The target was the PpiC domain of the chaperone SurA from Colwellia psychrerythraea. The site lay mostly on loops, with contributions from strands and helices, and mixed aromatic and aliphatic side chains with polar and charged ones.

The target had this sequence: VEEVKASHILIKPSIILSDEKAKSLLQGFLNQIDAGEATFEELAKEHSEGPTSVRGGDLGWADPKNYDPAFTEALATMKKGGYHKPFRSSFGWHIIKLED

The binder was an antibody Fv, and it started as: VH: QVQLVQSGAEVKKPGASVKVSCKAFGYDFTYYSIHWVRQAPGQGLEWVGWIDPYNGKTNYAQKFQGRVTMTRDTSISTAYMELSRLRSDDTAVYYCARNAVLDYTPGIWGQGTMVTVSS VL: DIQMTQSPSSVSASVGDRVTIACRASESINSFLNWYQQRPGKAPQLLIYAASTLQSGVPSRFSGSGSGTDFTLTINSLQPEDFATYYCQQSKRLPFTFGGGTKLEIK

Computed backbone of the complex, before any changes:
């Protein structure tokens, strides 16, 4: 079993934050990262609603099969050093940074 | 394999304190929050609080605020819950649990620690 | 605090039966609802998260449904190992809270 090292940002839709808005927000984060205006880690600490927020979204080394199915599938499409566009899992909307 | 192993059963008198430990194996301890959940004999589950081992930050259910302290020692991958001014209705099994996935859901549970408070 | 109400509090059933357990939240929790199984003398085990997603290794005879305030756990074709107590739990807002439990007993 091959482990990967990944980070993510999670935005949870709610009564006041639609799925479309959550997706748009995450795309905005990717745009800021691409423009050099923020780092993934800074945006995760400030905005992510998952338990990794305090560590800049860092999930550490893990077997990708242990994640939510949608998350596992997203990881399978990625290359080392890349980012995944916003996608939905059981928990809400994510973006991923694949470090290794 | 991922595992949480808790300290052994405790018998205490009212007014005393108890400190339960929860040692983590098989993962990077600072990467997941640790929940504490208790269960009185024959009763349901009650969330006590959680600690983020990365920075030591805690959140306690209001019922326990002022009596519970959650700490950790990252050098030995161990979380602790201390409950003070014990009373008989604190008699329960106390569980630690780690997040299972990408959310705060308690997913992997320790075996539990029975704390009995009696005169 | 968000109150979680389970019904029934206990149910007697036979191997092969279909059982349905209900859980109601006092306010909307969207789909942030988990189900746990607890066998006597053992720690709880996560069965279902996010209302309907089965935890890895959980048999397909278990299913969850619902969103908002009303949720259901269904067990199709009960097996001997399914006789246990089941708890729902909301993870939308602190403090996390559990339902009162449903004890599933062999008839």
């Amino acid at each position: 079993v091959e482990e990967v090292k990944a980070s993510h940002i999670l935005i949870k839709p709610s009564i006041i934050l639609s799925d479309e808005k959550a997706k748009s927000l995450l795309q905005g984060f990717l745009n800021q990262i691409d423009a050099g205006e923020a780092t993934f880690e800074e945006l995760a600490k400030e905005h992510s609603e998952g338990p990794t927020s305090v560590r800049g979204g860092d999930l550490g080394w893990a077997d990708p099969k242990n994640y939510d199915p949608a998350f596992t599938e997203a990881l399978a499409t990625m290359k080392k050093g890349g980012y995944h566009k916003p996608f939905r899992s059981s928990f809400g909307w994510h973006i991923i940074k694949l470090e290794d | 394999q991922v595992q949480l192993v808790q300290s052994g059963a405790e018998v205490k008198k009212p007014g005393a304190s108890v400190k339960v430990s929860c040692k983590a194996f098989g993962y990077d301890f600072t990467y997941y929050s640790i929940h504490w959940v208790r269960q009185a004999p024959g009763q349901g589950l009650e969330w006590v609080g959680w600690i983020d081992p990365y920075n030591g930050k805690t959140n306690y259910a209001q019922k326990f605020q002022g009596r519970v302290t959650m700490t950790r020692d990252t050098s030995i991958s161990t979380a602790y819950m201390e409950l003070s001014r014990l009373r008989s209705d604190d008699t329960a099994v106390y569980y630690c649990a780690r997040n299972a996935v990408l959310d705060y859901t308690p997913g992997i549970w320790g075996q539990g620690t029975m704390v009995t408070v009696s005169s | 605090d968000i109150q979680m109400t389970q019904s029934p509090s206990s149910v007697s059933a036979s191997v092969g039966d279909r059982v349905t357990i209900a859980c109601r939240a006092s306010e909307s929790i969207n789909s942030f609802l988990n189900w746990y199984q607890q066998r006597p003398g053992k720690a709880p085990q996560l069965l279902i998260y996010a209302a309907s997603t089965l935890q890895s290794g959980v048999p397909s005879r278990f299913s969850g449904s619902g969103s908002g305030t009303d949720f259901t756990l269904t067990i199709n074709s009960l097996q001997p190992e399914d006789f246990a107590t089941y708890y729902c739990q909301q993870s939308k807002r602190l403090p996390f809270t559990f339902g009162g439990g449903t004890k599933l007993e062999i008839k």

Residues were numbered sequentially along each chain, not by an antibody scheme. Here, binder residues carry VH or VL, and the rest belong to the target. Every structure and outcome came from a prediction model, and nothing was measured in a lab. Each trial started from the best design so far, the working design.

## Trial 1: VH 102 and 104

We began in CDR-H3, with tyrosine in place of VH Leu102 and methionine in place of VH Tyr104. The leucine had nestled against the target's Leu59, Tyr67, Phe71 and Phe91, while the original tyrosine had rested on Gly50 and Pro51. Under these changes, predicted binding to the target was worse.

The model could not place the variant reliably, so there were no new contacts to inspect. A larger, more polar side chain may have fitted the leucine's hydrophobic patch poorly, but either change could have been responsible.

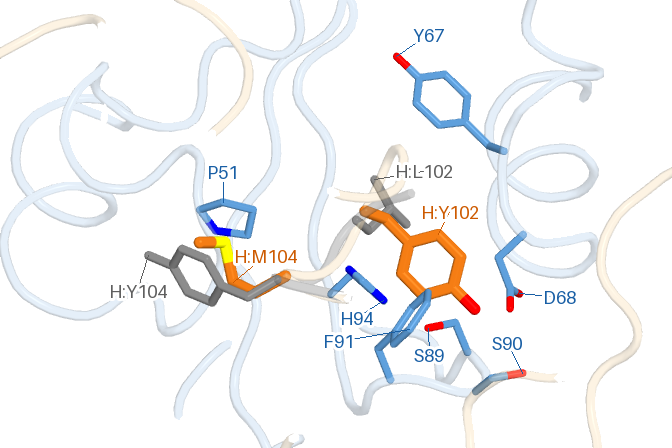
Tyrosine in place of VH Leu102 and methionine in place of VH Tyr104, laid onto the earlier pose, with old side chains gray, new ones orange, and target residues including Pro51, Tyr67 and Phe91 blue. Only one of the repeated predictions is pictured each time, with dashes for its possible hydrogen bonds; the description keeps to bonds found in a majority of the models.

## Trial 2: VH 101 and VL 32

Next came proline in place of both VH Val101 and VL Phe32, which had leaned on the target's Tyr67 and Lys12, respectively. By the model's reckoning, this variant was a stronger binder than the working design, and it took over that role.

VH Pro101 still met Tyr67, while VL Pro32 made no consistent contact. Proline restricts the backbone and may have steadied CDR-H3, or losing the phenyl ring may have made Lys12 more accessible. The trial could not separate these possibilities.

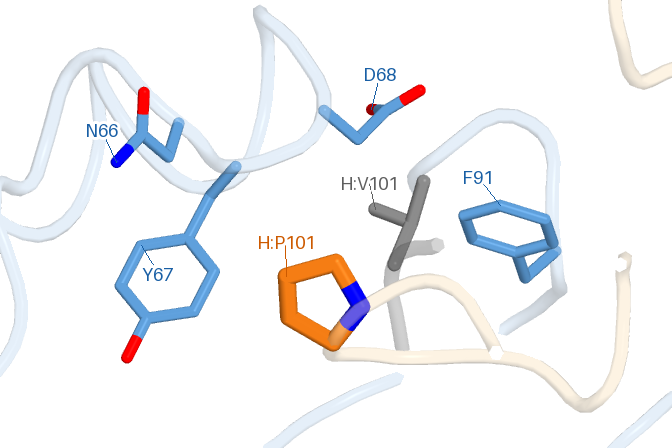
Proline in place of VH Val101, beside the target's Asn66, Tyr67, Asp68 and Phe91.

## Trial 3: VH 103 and VL 31

This trial put isoleucine in place of VH Asp103 and threonine in place of VL Ser31. The aspartate by now formed a salt bridge with the target's Lys12 and lay against Phe91, while the serine only grazed Ser90. For this binder, the pair greatly hindered predicted binding.

No dependable bound arrangement emerged. Losing the charge that paired with Lys12 was a plausible cause, though the threonine could have contributed.

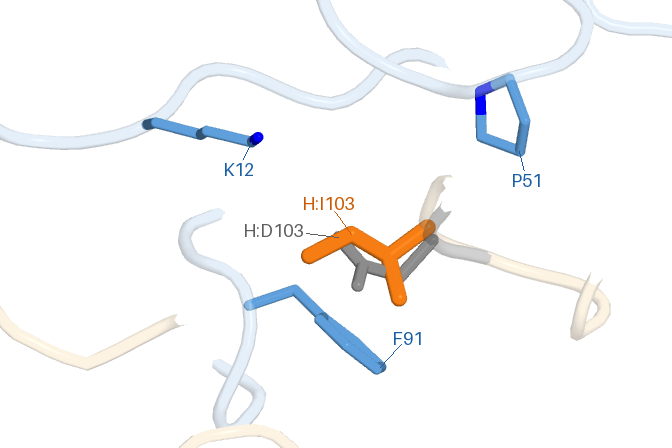
Isoleucine in place of VH Asp103, with the target's Lys12, Pro51 and Phe91.

## Trial 4: VH 54

In CDR-H2, glutamine went in place of VH Tyr54, which had lain across the target's Val54 and Arg55. Under this change, modelled binding was worse.

Glutamine still reached Arg55 but lost Val54. A broad ring can cover both a valine and the hydrocarbon stem of an arginine, and the slimmer, polar side chain probably offered too little surface.

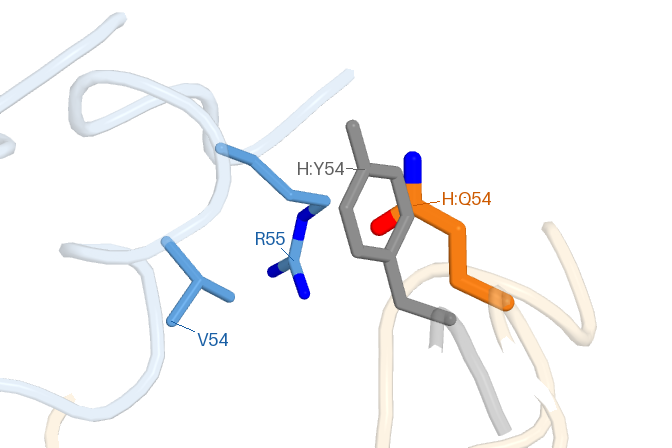
Glutamine in place of VH Tyr54, next to the target's Val54 and Arg55.

## Trial 5: VH 101 and 102

Here we had valine back in place of VH Pro101, with isoleucine in place of VH Leu102. The proline had touched the target's Tyr67, and the leucine had sat among His8, Leu59, Tyr67, Phe71 and Phe91. The model judged this variant a far weaker binder than the working design.

Its position on the target was uncertain. Both new residues branch right beside the backbone, which might have distorted the loop, but the blame could not be divided between them.

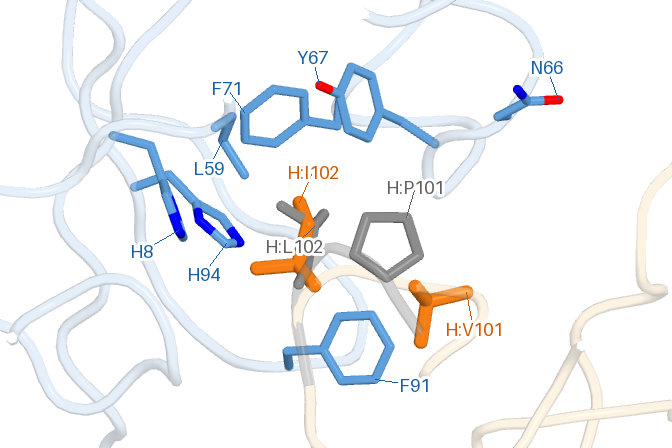
Valine in place of VH Pro101 and isoleucine in place of VH Leu102, near the target's His8, Leu59, Tyr67, Phe71 and Phe91.

## Trial 6: VL 31 and 32

CDR-L1 received asparagine in place of VL Ser31 and aspartate in place of VL Pro32. The serine had brushed the target's Ser90, and the proline had no regular partner. For this binder, the changes helped predicted binding, and both were carried forward.

VL Asn31 hydrogen-bonded to the backbone of Ser90, and VL Asp32 formed a salt bridge with Lys12. The amide's longer reach and the complementary charge both seemed to suit this polar spot, although neither was tested alone.

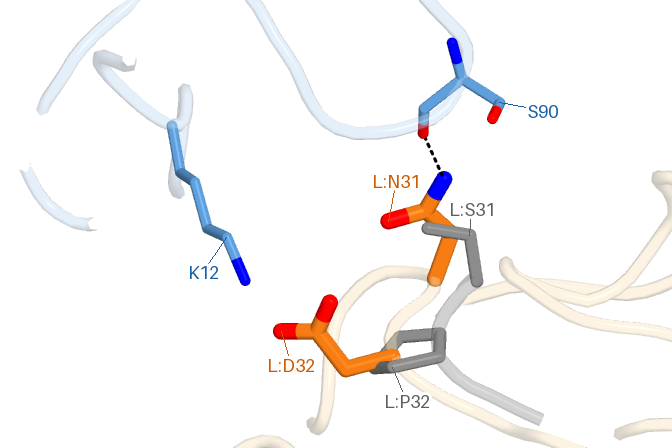
Asparagine in place of VL Ser31 and aspartate in place of VL Pro32, with the target's Lys12 and Ser90.

## Trial 7: VL 30

Next door, serine went in place of VL Asn30, which had made only glancing contact with the target's Pro13 and Ser14. Under this change, computed binding was essentially unaffected, and the working design kept its asparagine.

The shorter serine had no lasting contact with the target, suggesting that those peripheral touches had been worth little.

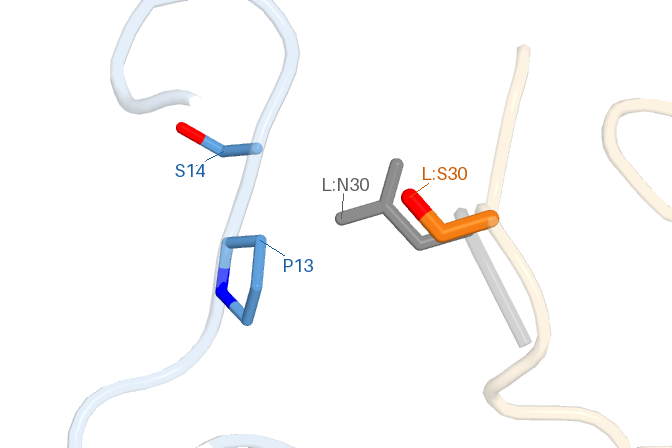
Serine in place of VL Asn30, near the target's Pro13 and Ser14.

## Trial 8: VH 100

Back in CDR-H3, we had leucine in place of VH Ala100, which had just reached the target's Pro51. By the model's estimate, the leucine variant was a far stronger binder, and it became the working design.

The leucine only skimmed Pro51 and Phe91, so its contacts did not explain a gain that large. It may have filled spare room or supported the loop's bound shape.

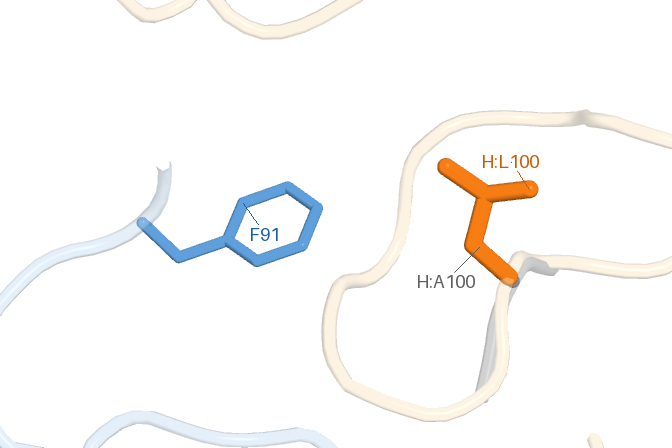
Leucine in place of VH Ala100, with the target's Phe91.

## Trial 9: VH 102

Isoleucine in place of VH Leu102 now came on its own. The leucine had remained against the target's His8, Leu59, Tyr67, Phe71 and Phe91. For this binder, the change hindered modelled binding.

Isoleucine touched the same residues, so no lost partner accounted for the result. Since the two side chains are isomers, the likely difference was shape, with leucine's more distant branch fitting the patch better.

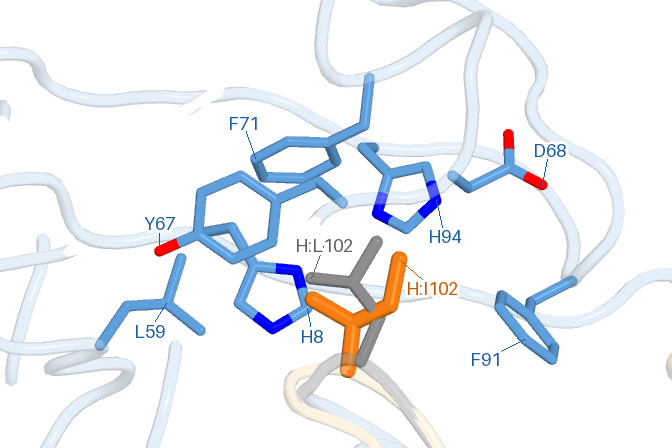
Isoleucine in place of VH Leu102, among the target's His8, Leu59, Tyr67, Phe71 and Phe91.

## Trial 10: VH 33

In CDR-H1, leucine went in place of VH Ser33, which had no persistent contact with the target. Under this change, predicted binding was better, and the leucine joined the working design.

It made only light contact with Pro51. Extra nonpolar surface near that ring, or firmer packing between the binder's loops, might have helped, but the contact alone was thin evidence.

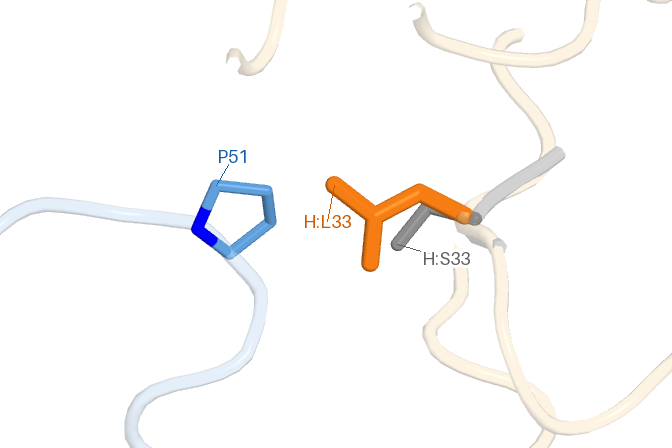
Leucine in place of VH Ser33, near the target's Pro51.

## Trial 11: VH 101 and 104

This trial combined glutamate in place of VH Pro101 with arginine in place of VH Tyr104. The proline had rested on the target's Tyr67, while the tyrosine had covered Gly50 and Pro51 and hydrogen-bonded to the Gly50 backbone. The model rated this variant a much weaker binder than the working design.

Glutamate kept Tyr67 and arginine kept Pro51, but the hold on Gly50 was gone. A backbone hydrogen bond gained between VH Thr30 and the target's Arg55 evidently did not compensate. Flexible, charged side chains were probably poor partners for these uncharged surfaces, though their separate costs remained unknown.

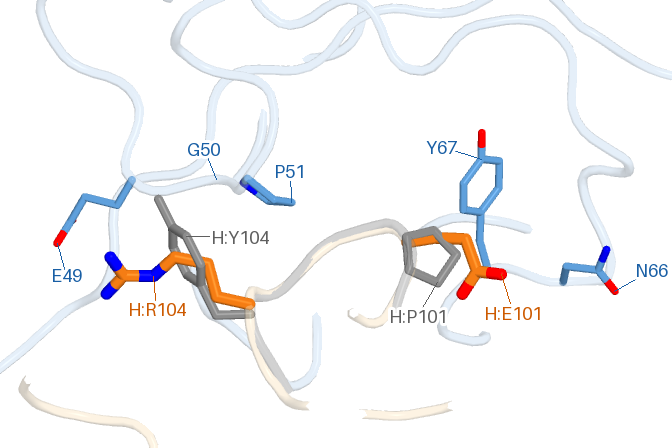
Glutamate in place of VH Pro101 and arginine in place of VH Tyr104, with the target's Gly50, Pro51 and Tyr67.

## Trial 12: VH 103

Then came isoleucine in place of VH Asp103, this time alone. The aspartate had paired with the target's Lys12 and pressed against Phe91. For this binder, the change was predicted to hinder binding.

Isoleucine retained Phe91 but could not form the salt bridge. Elsewhere, VL Ala50 gained contact with Phe91, and VL Thr53 lost a hydrogen bond to Ser90. The added nonpolar packing apparently failed to repay the polar losses.

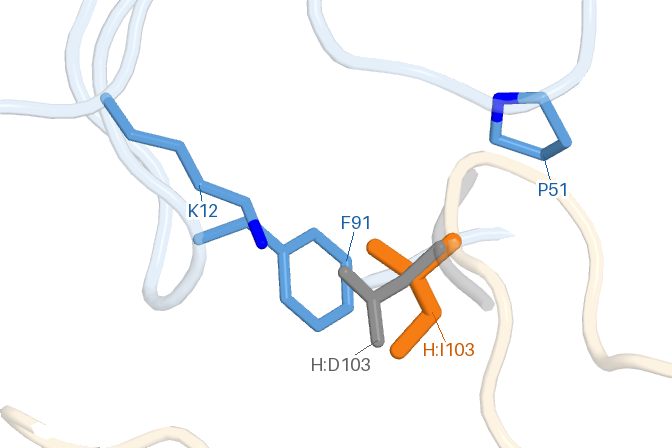
Isoleucine in place of VH Asp103, beside the target's Lys12, Pro51 and Phe91.

## Trial 13: VH 99 and 103

Here leucine went in place of VH Asn99, and tryptophan in place of VH Asp103. The asparagine had grazed the target's Pro51, and the aspartate had engaged Lys12 and Phe91. Under these changes, computed binding was far worse.

The model settled on no trustworthy complex. Trading a salt bridge for a bulky ring could have disrupted the interface, but the leucine's part was unresolved.

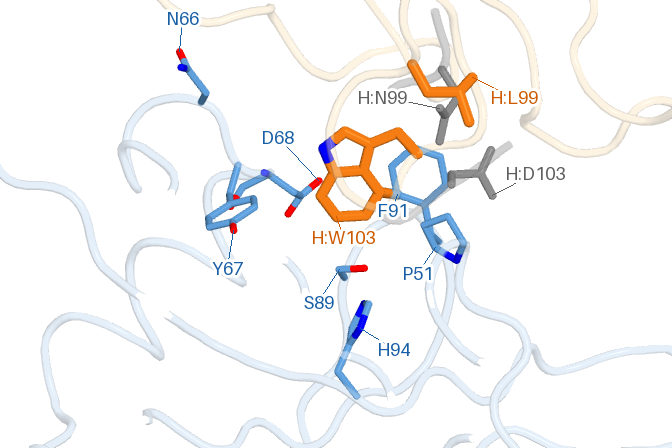
Leucine in place of VH Asn99 and tryptophan in place of VH Asp103, near the target's Pro51, Tyr67, Asp68 and Phe91.

## Trial 14: VH 103

The next change put phenylalanine in place of VH Asp103, the partner of the target's Lys12 and neighbour of Phe91. By the model's reckoning, this variant was a weaker binder than the working design.

The ring met Leu10, Asp68 and Phe91. VL Asp32 and VL Ala50 also picked up Phe91, and VL Tyr49 reached Ser90. However, the salt bridge from VH 103 vanished, and VH Leu102 lost touch with Phe91. As with isoleucine, charge pairing seemed to matter more than extra packing.

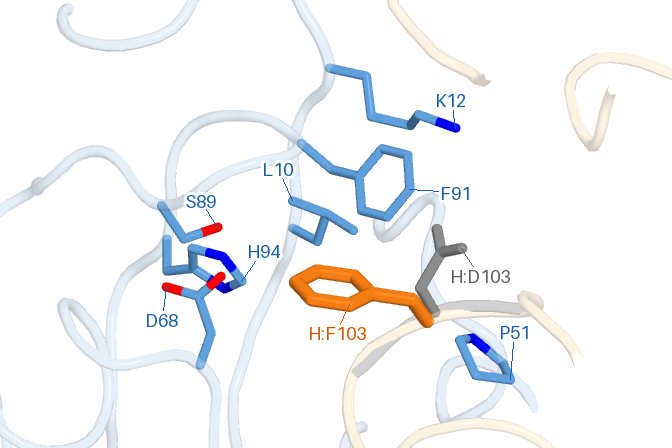
Phenylalanine in place of VH Asp103, with the target's Leu10, Lys12, Asp68 and Phe91.

## Trial 15: VH 31

In CDR-H1, glutamine went in place of VH Tyr31. The tyrosine had stretched along the target's Arg55, Asp58, Leu59 and Gly60, hydrogen-bonding to Asp58 and, through its backbone, to Arg55. For this binder, glutamine hindered predicted binding.

It kept the backbone bond and the packing with Arg55 and added a hydrogen bond there, but gave up Asp58, Leu59 and Gly60. The ring and its hydroxyl probably spanned a surface that glutamine could not.

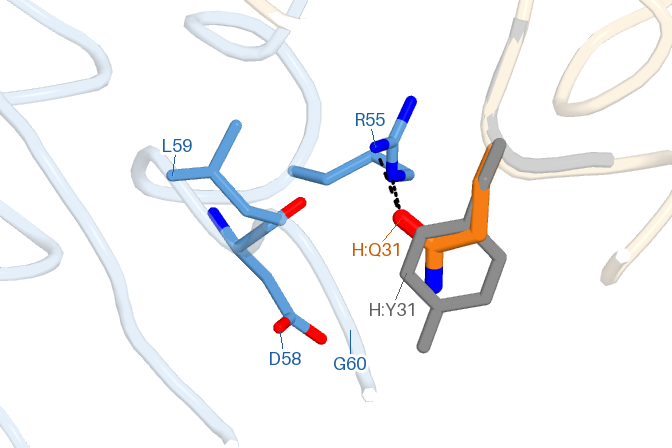
Glutamine in place of VH Tyr31, alongside the target's Arg55, Asp58, Leu59 and Gly60.

## The overall result

The best design came out of trial 10 and had this sequence: VH: QVQLVQSGAEVKKPGASVKVSCKAFGYDFTYYLIHWVRQAPGQGLEWVGWIDPYNGKTNYAQKFQGRVTMTRDTSISTAYMELSRLRSDDTAVYYCARNLPLDYTPGIWGQGTMVTVSS VL: DIQMTQSPSSVSASVGDRVTIACRASESINNDLNWYQQRPGKAPQLLIYAASTLQSGVPSRFSGSGSGTDFTLTINSLQPEDFATYYCQQSKRLPFTFGGGTKLEIK

It carried leucine in place of both VH Ser33 and VH Ala100, proline in place of VH Val101, asparagine in place of VL Ser31, and aspartate in place of VL Phe32. Its predicted binding was far better than the starting design's, and its interface was modelled with confidence.

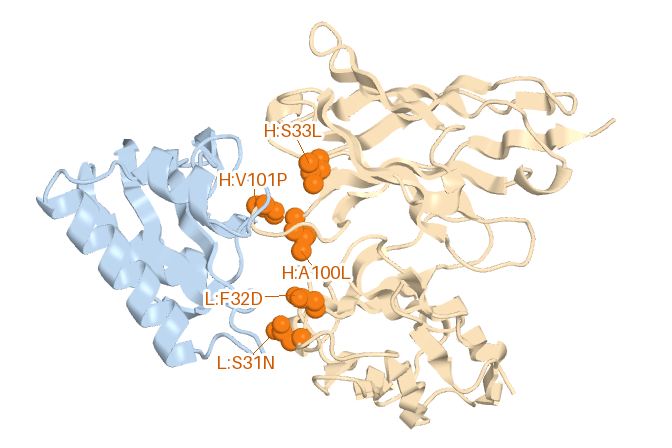
The whole final complex, with the target pale blue, the binder pale orange, and side chains that differed from the start as orange spheres.

So what did this target want from a binder? In CDR-H3, the predictions favored leucine at VH 102 for the hydrophobic patch around Leu59, Tyr67, Phe71 and Phe91, and aspartate at VH 103 to pair with Lys12. They favored broad tyrosine rings at VH 31 and VH 54, along the stretch from Val54 to Gly60. They also preferred leucine to a small residue at VH 33 and especially VH 100, despite scant direct contact.

Other preferences rested only on paired changes: proline at VH 101 against Tyr67, tyrosine at VH 104 over Gly50 and Pro51, asparagine at VL 31 for the Ser90 backbone, and aspartate at VL 32 for Lys12. VL Tyr49, VL Ala50 and VL Thr53 completed the interface around Asp68, Ser90 and Phe91, but were never varied.

The predictions argued against reshaping VH Leu102, even to its isomer, against trading VH Tyr31 or VH Tyr54 for glutamine, and against introducing charges at VH 101 and VH 104 together. Most consistently, they argued against giving up the charge at VH 103 for hydrophobic bulk.